# Shaping a nanobody against NrdH-redoxin

The surface this nanobody covers on NrdH-redoxin, a small redox protein from Mycobacteriales, runs from one helix across neighboring strands to another helix, mixing hydrophobic side chains with charged ones. Every structure and outcome here comes from a computational model, and nothing has been measured in the lab.

Target sequence: MTITVLTQPNCAACRWVTKSLDAEGLPYELRDVRDDPSAEDLLVGIYQRLRPGMHPQTPVTILEDHGIVFGPDIRSRLRELRQASAA

Starting nanobody: EVQLVESGGGVVQPGRSLRLSCAASGFLLKYVVMHWVRQAPGKGLEWIGNINDDGSTNYNPSLKSLVTISRDDSTNTLYLQMNSLRAEDTAIYYCAKDKPGGGSSDFGESLDYWGKGTLVTVSS

This is the structural model for those sequences.
């Protein structure tokens, strides 16, 4: 499973996501939206499609085939995905 | 492995209703955007509608009064309810998975997994 975290500097919620992924031993790519215009475009596009009318915010975590996580609560999503794959 | 299997197609009389199913495996429907698309004989693809991860739906304006998209998260199954069927609704019906991280380009580009389709024939 390819994991990408859209992040920015001074983002406590972003650090919570990476800490949670590290605790699970899951590899991921970080893309800083302030330094990478394509990451910023991706963040904006995700919000425009999935959360229209909301102001784009980090973190956003892209779980390849398993959807998008908005905000810091990745642990609940990871738990549910593990349970589904074990069935 | 992501798989999508449509079912429920067949021959149906005009004016009747039909519910199509799309059984999904390899991912949870509740966390992705899913679409229904159809292709009539000799025609291009026509978008029917979608259901977002939050459960909200959007429909092709020309079909909005005739179709309803829903899903059952406990069975990981997507549904398309079609009412007042007409001969012009004869088509192969596909469910398709959206690739939300893939950009905002053309309709077909954002759909990365498709089922094989189920044929609906509306015949008097």
């Amino acid at each position: 499973m390819t994991i990408t975290v859209l992040t920015q500097p001074n983002c406590a919620a972003c650090r919570w996501v990476t800490k949670s992924l590290d605790a699970e031993g899951l590899p991921y790519e970080l893309r800083d939206v302030r330094d990478d215009p394509s990451a910023e475009d991706l963040l904006v596009g995700i919000y425009q499609r999935l959360r229209p009318g909301m102001h784009p915010q980090t973190p956003v975590t892209i779980l390849e085939d398993h959807g998008i996580v908005f905000g810091p609560d990745i642990r609940s999503r990871l738990r549910e995905l593990r349970q589904a794959s074990a069935a | 492995e992501v798989q999508l299997v449509e079912s429920g197609g067949g021959v149906v009389q005009p004016g009747r209703s039909l519910r199509l199913s799309c059984a999904a495996s390899g991912f949870l429907l509740k966390y992705v955007v899913m679409h229904w698309v159809r292709q009539a004989p000799g025609k291009g693809l026509e978008w029917i509608g979608n259901i977002n991860d939050d459960g909200s739906t959007n429909y092709n304006p020309s079909l909005k009064s005739l179709v309803t998209i829903s899903r059952d998260d406990s069975t990981n199954t997507l549904y398309l309810q079609m009412n007042s069927l007409r001969a012009e609704d004869t088509a192969i019906y596909y469910c398709a998975k959206d690739k939300p991280g893939g950009g905002s380009s053309d309709f077909g580009e954002s759909l990365d997994y498709w089922g094989k389709g189920t044929l609906v024939t509306v015949s008097s």

The nanobody's CDR1 loop lies against the target helix carrying R77, E80, L81 and A84. CDR2 reaches the target's R51, while CDR3 meets the target's R49, D65 and I68. Every mutation is in the nanobody, and each mutant is made from, and compared with, the best design so far.

## 1. K30R and S104Y

With K30R and S104Y, computed binding goes down. K30 in CDR1 forms a salt bridge with the target's E80, while S104 in CDR3 has no stable partner. Arginine preserves the charge, but the model cannot place this mutant reliably, so the cause is unclear.

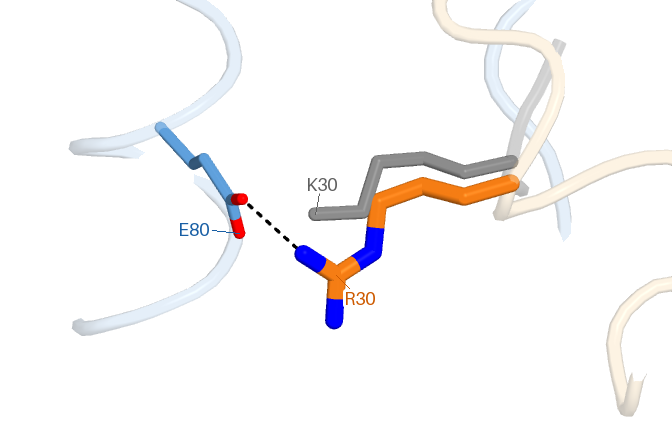
K30R beside the target's E80, with the old side chain gray, the new one orange and target residues blue. Only one of the repeated predictions is pictured each time, with dashes for its possible hydrogen bonds; the discussion ignores those that don't recur across predictions.

## 2. Y31V, V32T and K99E

Together, Y31V, V32T and K99E are predicted to weaken binding greatly. Y31 rests against the target's R77 and hydrogen-bonds to its E80, whereas V32 and K99 only graze the target. The new arrangement is uncertain, but valine may be too short to replace the ring.

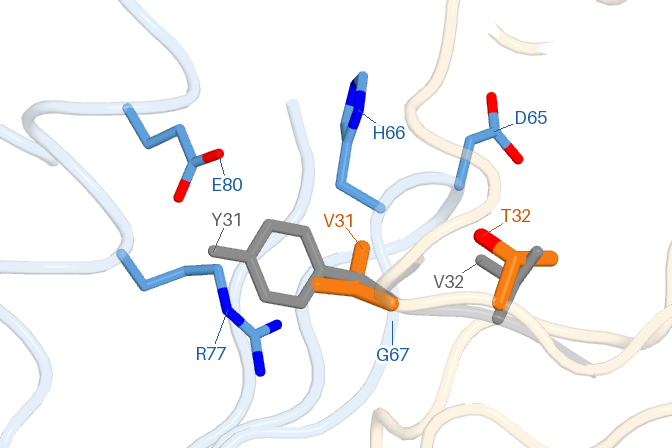
Y31V and V32T overlaid on the earlier pose, near target residues D65, H66, G67, R77 and E80.

## 3. Y31F

Y31F leaves computed binding about the same and is not kept. Removing the hydroxyl costs the hydrogen bond to the target's E80, but the ring still lies against target residues R77 and E80 and now meets L81. The nanobody's L28 also slips off E80. At position 31, the ring appears to matter more than the hydroxyl.

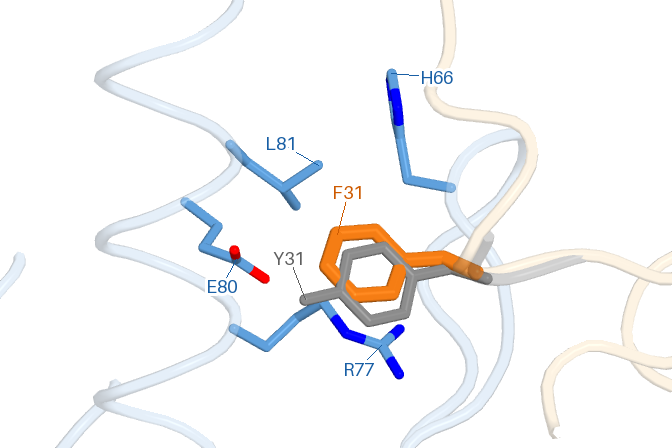
Y31F among target residues H66, R77, E80 and L81.

## 4. K99R and G103D

The mutant with K99R and G103D ranks about level, so the starting design stays. Either lysine or arginine at 99 just brushes the target's R49, and position 103 makes no lasting contact before or after, which fits the neutral result.

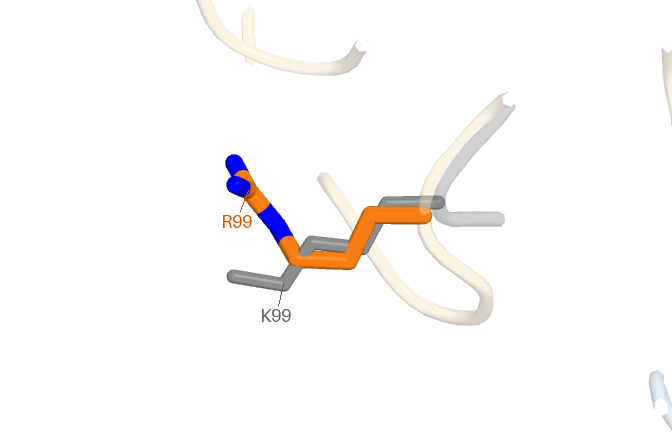
K99R, with no target residue close enough to show.

## 5. G26H, F27Y and Y113F

G26H, F27Y and Y113F make the nanobody less likely to bind, by the model. G26 and F27 skim the target's H66, and Y113 leans on the target's D65. Added bulk in CDR1 or the lost hydroxyl in CDR3 could be responsible, but there is no dependable structure to decide.

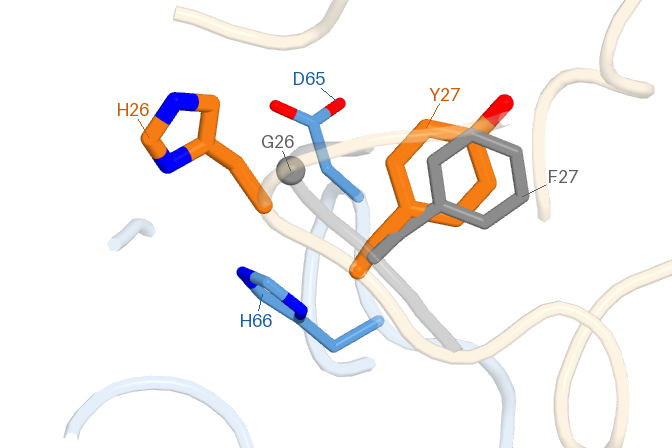
G26H and F27Y beside the target's D65 and H66.

## 6. D98E and S110L

With D98E and S110L, computed binding goes up, and this becomes the best design so far. Position 98 in CDR3 keeps its salt bridge to the target's R49, while position 110 gives up a faint contact with that arginine. Glutamate's extra carbon may let the charges meet more comfortably, though this pair cannot show which mutation helps.

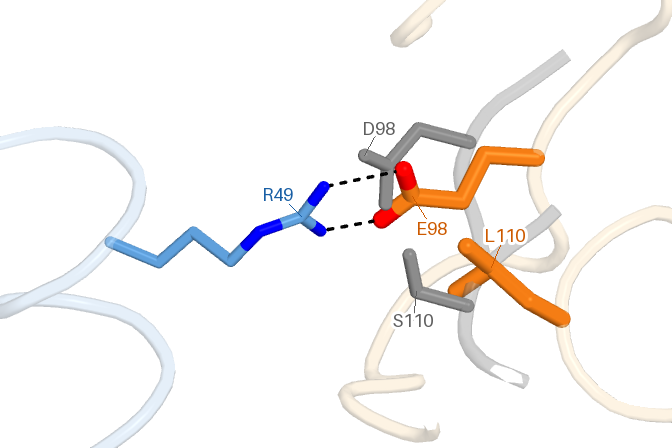
D98E and S110L around the target's R49.

## 7. D53S and P100A

The combination of D53S and P100A is computed to be unfavorable. Serine loses D53's salt bridge to the target's R51. P100 sits on the target's G67 and I68, whereas alanine leaves I68 and forms a backbone hydrogen bond with the target's E64. The nanobody's K97 and K99 also reach E64, but its D112 brings a like charge close. The new contacts apparently fail to repay the losses.

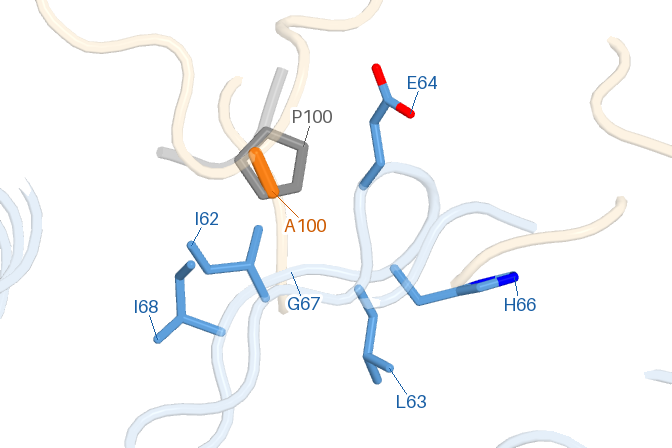
P100A near target residues E64, G67 and I68.

## 8. D53E and G101H

The mutant carrying D53E and G101H ranks far lower, and its placement is uncertain. Glutamate lengthens the side chain that pairs with the target's R51. Histidine adds bulk where G101 lightly touches the target's L42, I46 and I68. Either could spoil a close fit.

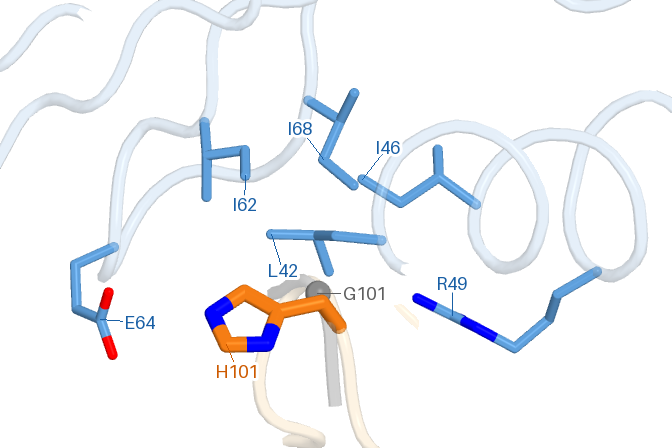
G101H with target residues including L42, I46 and I68.

## 9. D53G

D53G alone sends computed binding sharply down. The model settles on no clear complex, but glycine cannot form the salt bridge to the target's R51, and it may also loosen CDR2.

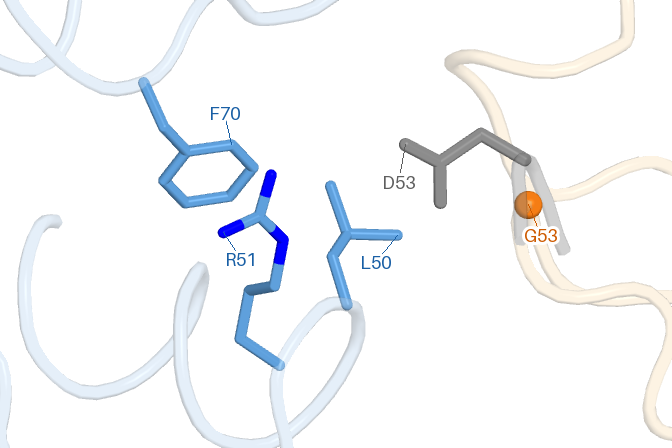
D53G near the target's L50, R51 and F70.

## 10. G102A

G102A is predicted to strengthen binding and is carried forward. This CDR3 position goes from grazing the target's R49 to hydrogen-bonding with it through the backbone. Alanine allows fewer backbone shapes than glycine, so it may steady the loop in a useful conformation.

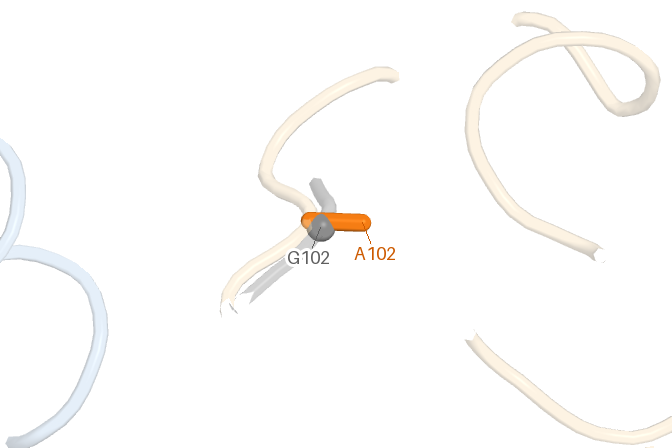
G102A, with no target residue near enough to be drawn.

## 11. G26L, L28K and K97H

With G26L, L28K and K97H, the nanobody is far less likely to bind, by the model. L28 nestles against the target's E80, L81 and A84, K97 lies along its D65, and G26 skims its H66. No reliable structure emerges, but a charge at 28 plausibly suits the hydrophobic L81 and A84 poorly.

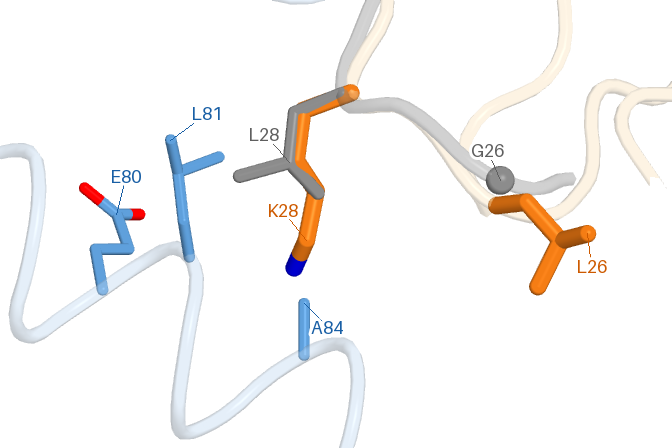
L28K and G26L overlaid on the earlier pose, with the target's E80, L81 and A84.

## 12. N52Q, S56T and G103T

The mutant with N52Q, S56T and G103T ranks higher, and all three mutations are kept. Glutamine at 52 in CDR2 rests on the target's L50, as asparagine does. Positions 56 and 103 have no consistent partner in either form, so the contacts do not explain the gain.

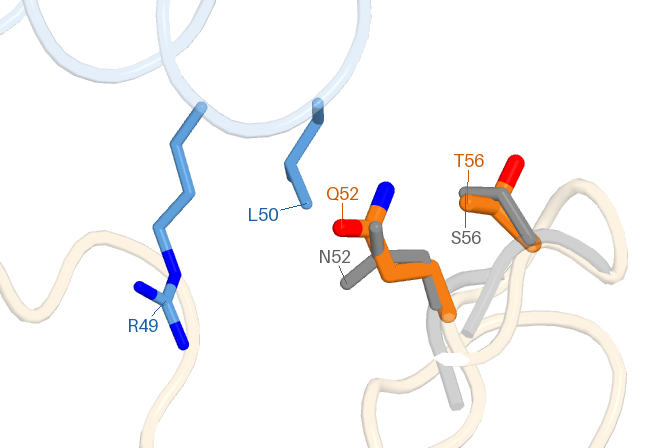
N52Q and S56T with the target's R49 and L50.

## 13. V33Y

V33Y is computed to be strongly unfavorable. This CDR1 valine only brushes the target's R49 and L50. Tyrosine settles onto L50, while the nanobody's Q52 loses its contact there and CDR3 picks up contacts with the target's G45, R49 and D65. The large ring seems to push its neighbors into a poorer arrangement.

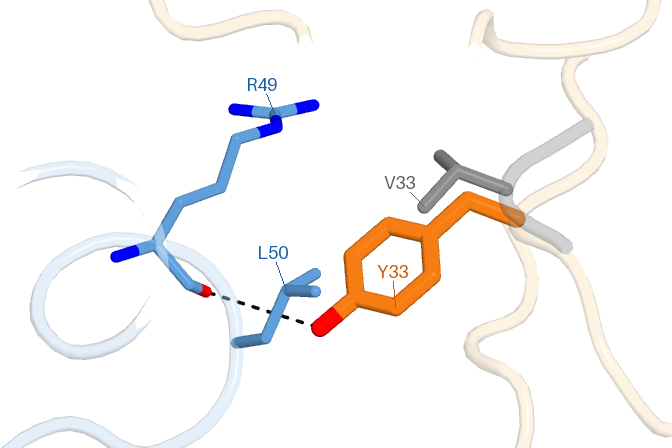
V33Y beside the target's R49 and L50.

## 14. D53T

Computed binding falls steeply with D53T. The salt bridge to the target's R51 disappears and the nanobody's Q52 leaves the target's L50, although T103 in CDR3 gains a contact with the target's G45. Threonine, like glycine, is uncharged, which suggests that the charge pair matters.

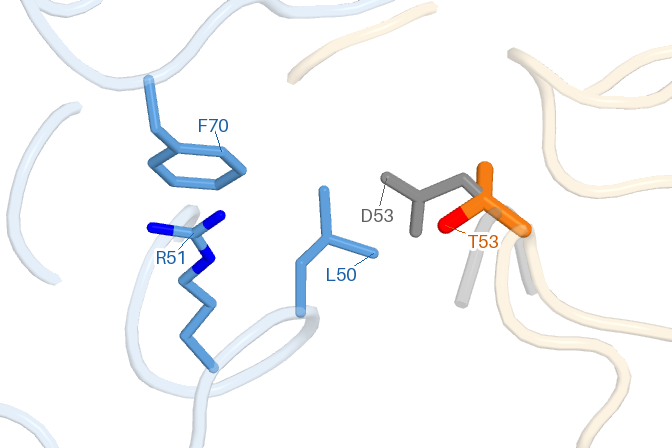
D53T near the target's L50, R51 and F70.

## 15. L28V, D53G and D54N

L28V, D53G and D54N are predicted to weaken binding severely, leaving no trustworthy complex. D53G, already costly alone, removes the partner of the target's R51, and D54N removes another negative charge nearby. Valine at 28 also has less reach toward the target's L81 and A84.

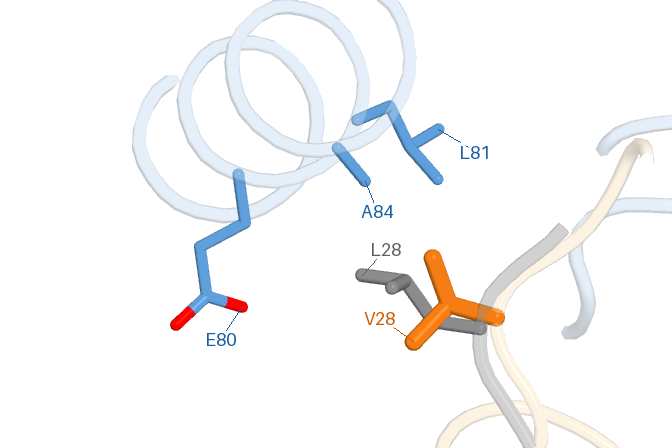
L28V facing the target's E80, L81 and A84.

## 16. Y31S, H35R and A102W

Y31S, H35R and A102W together rank far lower. Serine removes the ring that covers the target's R77 and E80. H35 and A102 both sit at the fringe of the target's R49, where arginine could repel and tryptophan could crowd. These remain guesses, since the mutant's position is unresolved.

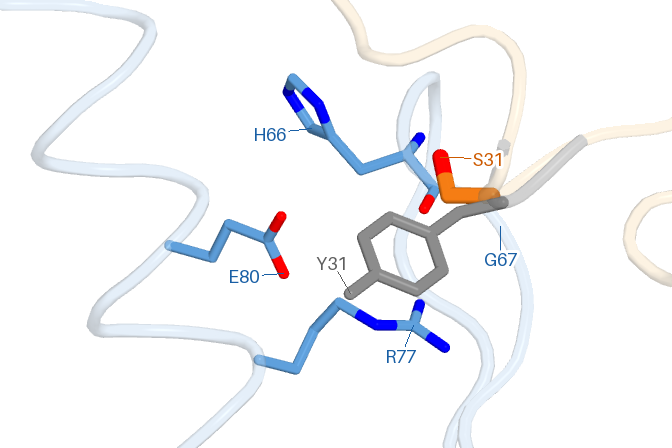
Y31S overlaid on the earlier pose, with the target's H66, G67, R77 and E80.

## 17. L28Y and D112G

With L28Y and D112G, computed binding drops a long way. Tyrosine keeps leucine's contacts with the target's E80 and A84 but misses L81. Glycine at 112 removes a like charge beside the target's D65, whose backbone gains a hydrogen bond from the nanobody's K97. Poorer packing at 28 or a floppier CDR3 may outweigh that relief.

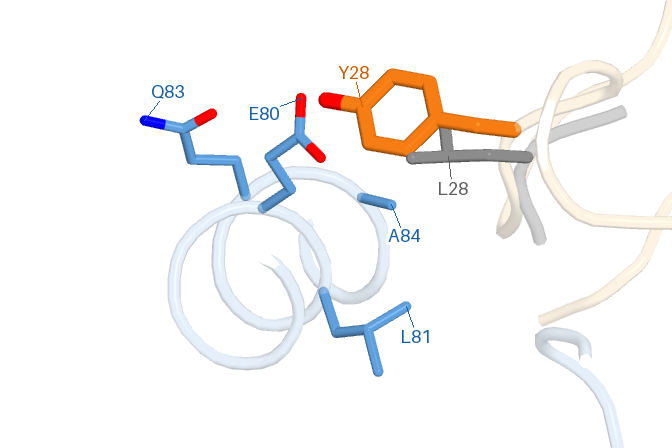
L28Y against the target's E80, L81, Q83 and A84.

## 18. L28I, K97S and Y113F

By the model, L28I, K97S and Y113F make binding much less likely. Isoleucine reshapes the side chain facing the target's L81 and A84, while the other mutations strip a positive charge and a hydroxyl from beside the target's D65. The complex is poorly defined, and the effects cannot be separated.

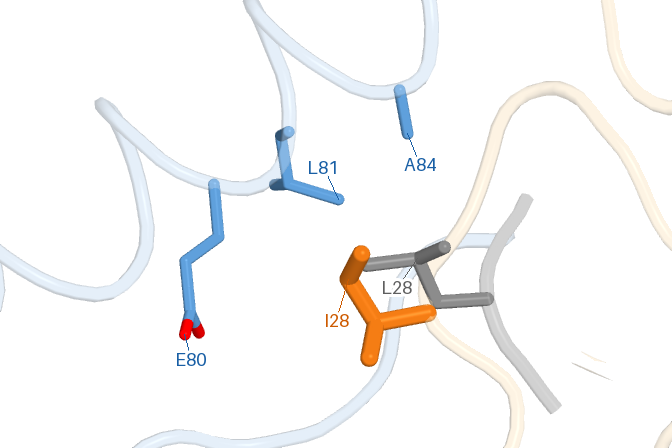
L28I beside the target's E80, L81 and A84.

## 19. E98D

E98D, a return to the starting residue, is computed to be highly unfavorable. Aspartate still pairs with the target's R49, and the nanobody's A102 regains its backbone hydrogen bond there, but Q52 in CDR2 comes off the target's L50. With the charge unchanged, length is the likely cause: glutamate may reach R49 without pulling CDR2 out of place.

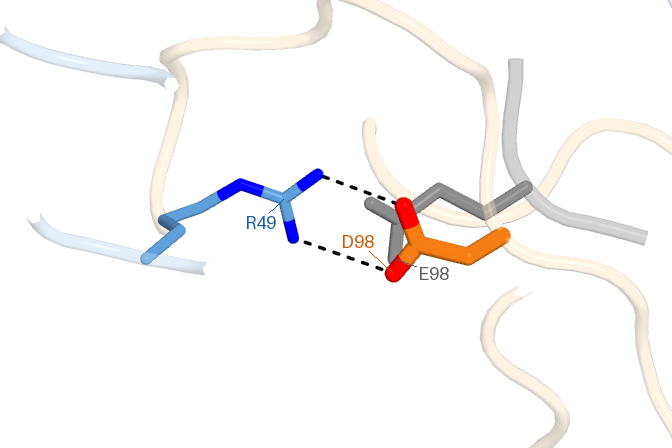
E98D beside the target's R49.

## What this target wants from a binder

The best design overall is mutant 12, which carries N52Q, S56T, D98E, G102A, G103T and S110L. It ranks far higher than the start, and the model is moderately confident in its interface.

Final nanobody: EVQLVESGGGVVQPGRSLRLSCAASGFLLKYVVMHWVRQAPGKGLEWIGNIQDDGTTNYNPSLKSLVTISRDDSTNTLYLQMNSLRAEDTAIYYCAKEKPGATSSDFGELLDYWGKGTLVTVSS

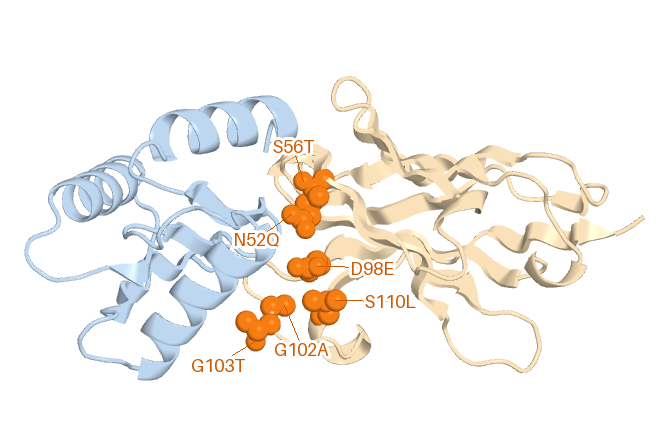
The final complex, with the target pale blue, the nanobody pale orange and side chains that differ from the start as orange spheres.

The predictions favor acidic partners for the target's arginines: aspartate at nanobody position 53 for R51, and glutamate at 98 for R49. They also prefer alanine over glycine at 102 and valine over tyrosine at 33. Single mutations support each of these choices.

Against the target helix from R77 to A84, the favored CDR1 offers leucine at 28, lysine at 30 and an aromatic ring at 31, with the hydroxyl optional. The nanobody's Q52 covers the target's L50, its P100 covers G67 and I68, and its V2, K97 and Y113 surround D65. These preferences are less certain, because most were probed only in combination and V2 is never varied.

The predictions argue against neutralizing position 53, shortening 98 or crowding 33. Even a mutation that keeps a salt bridge or adds contacts can lower computed binding, so each is best judged by what happens across the whole interface.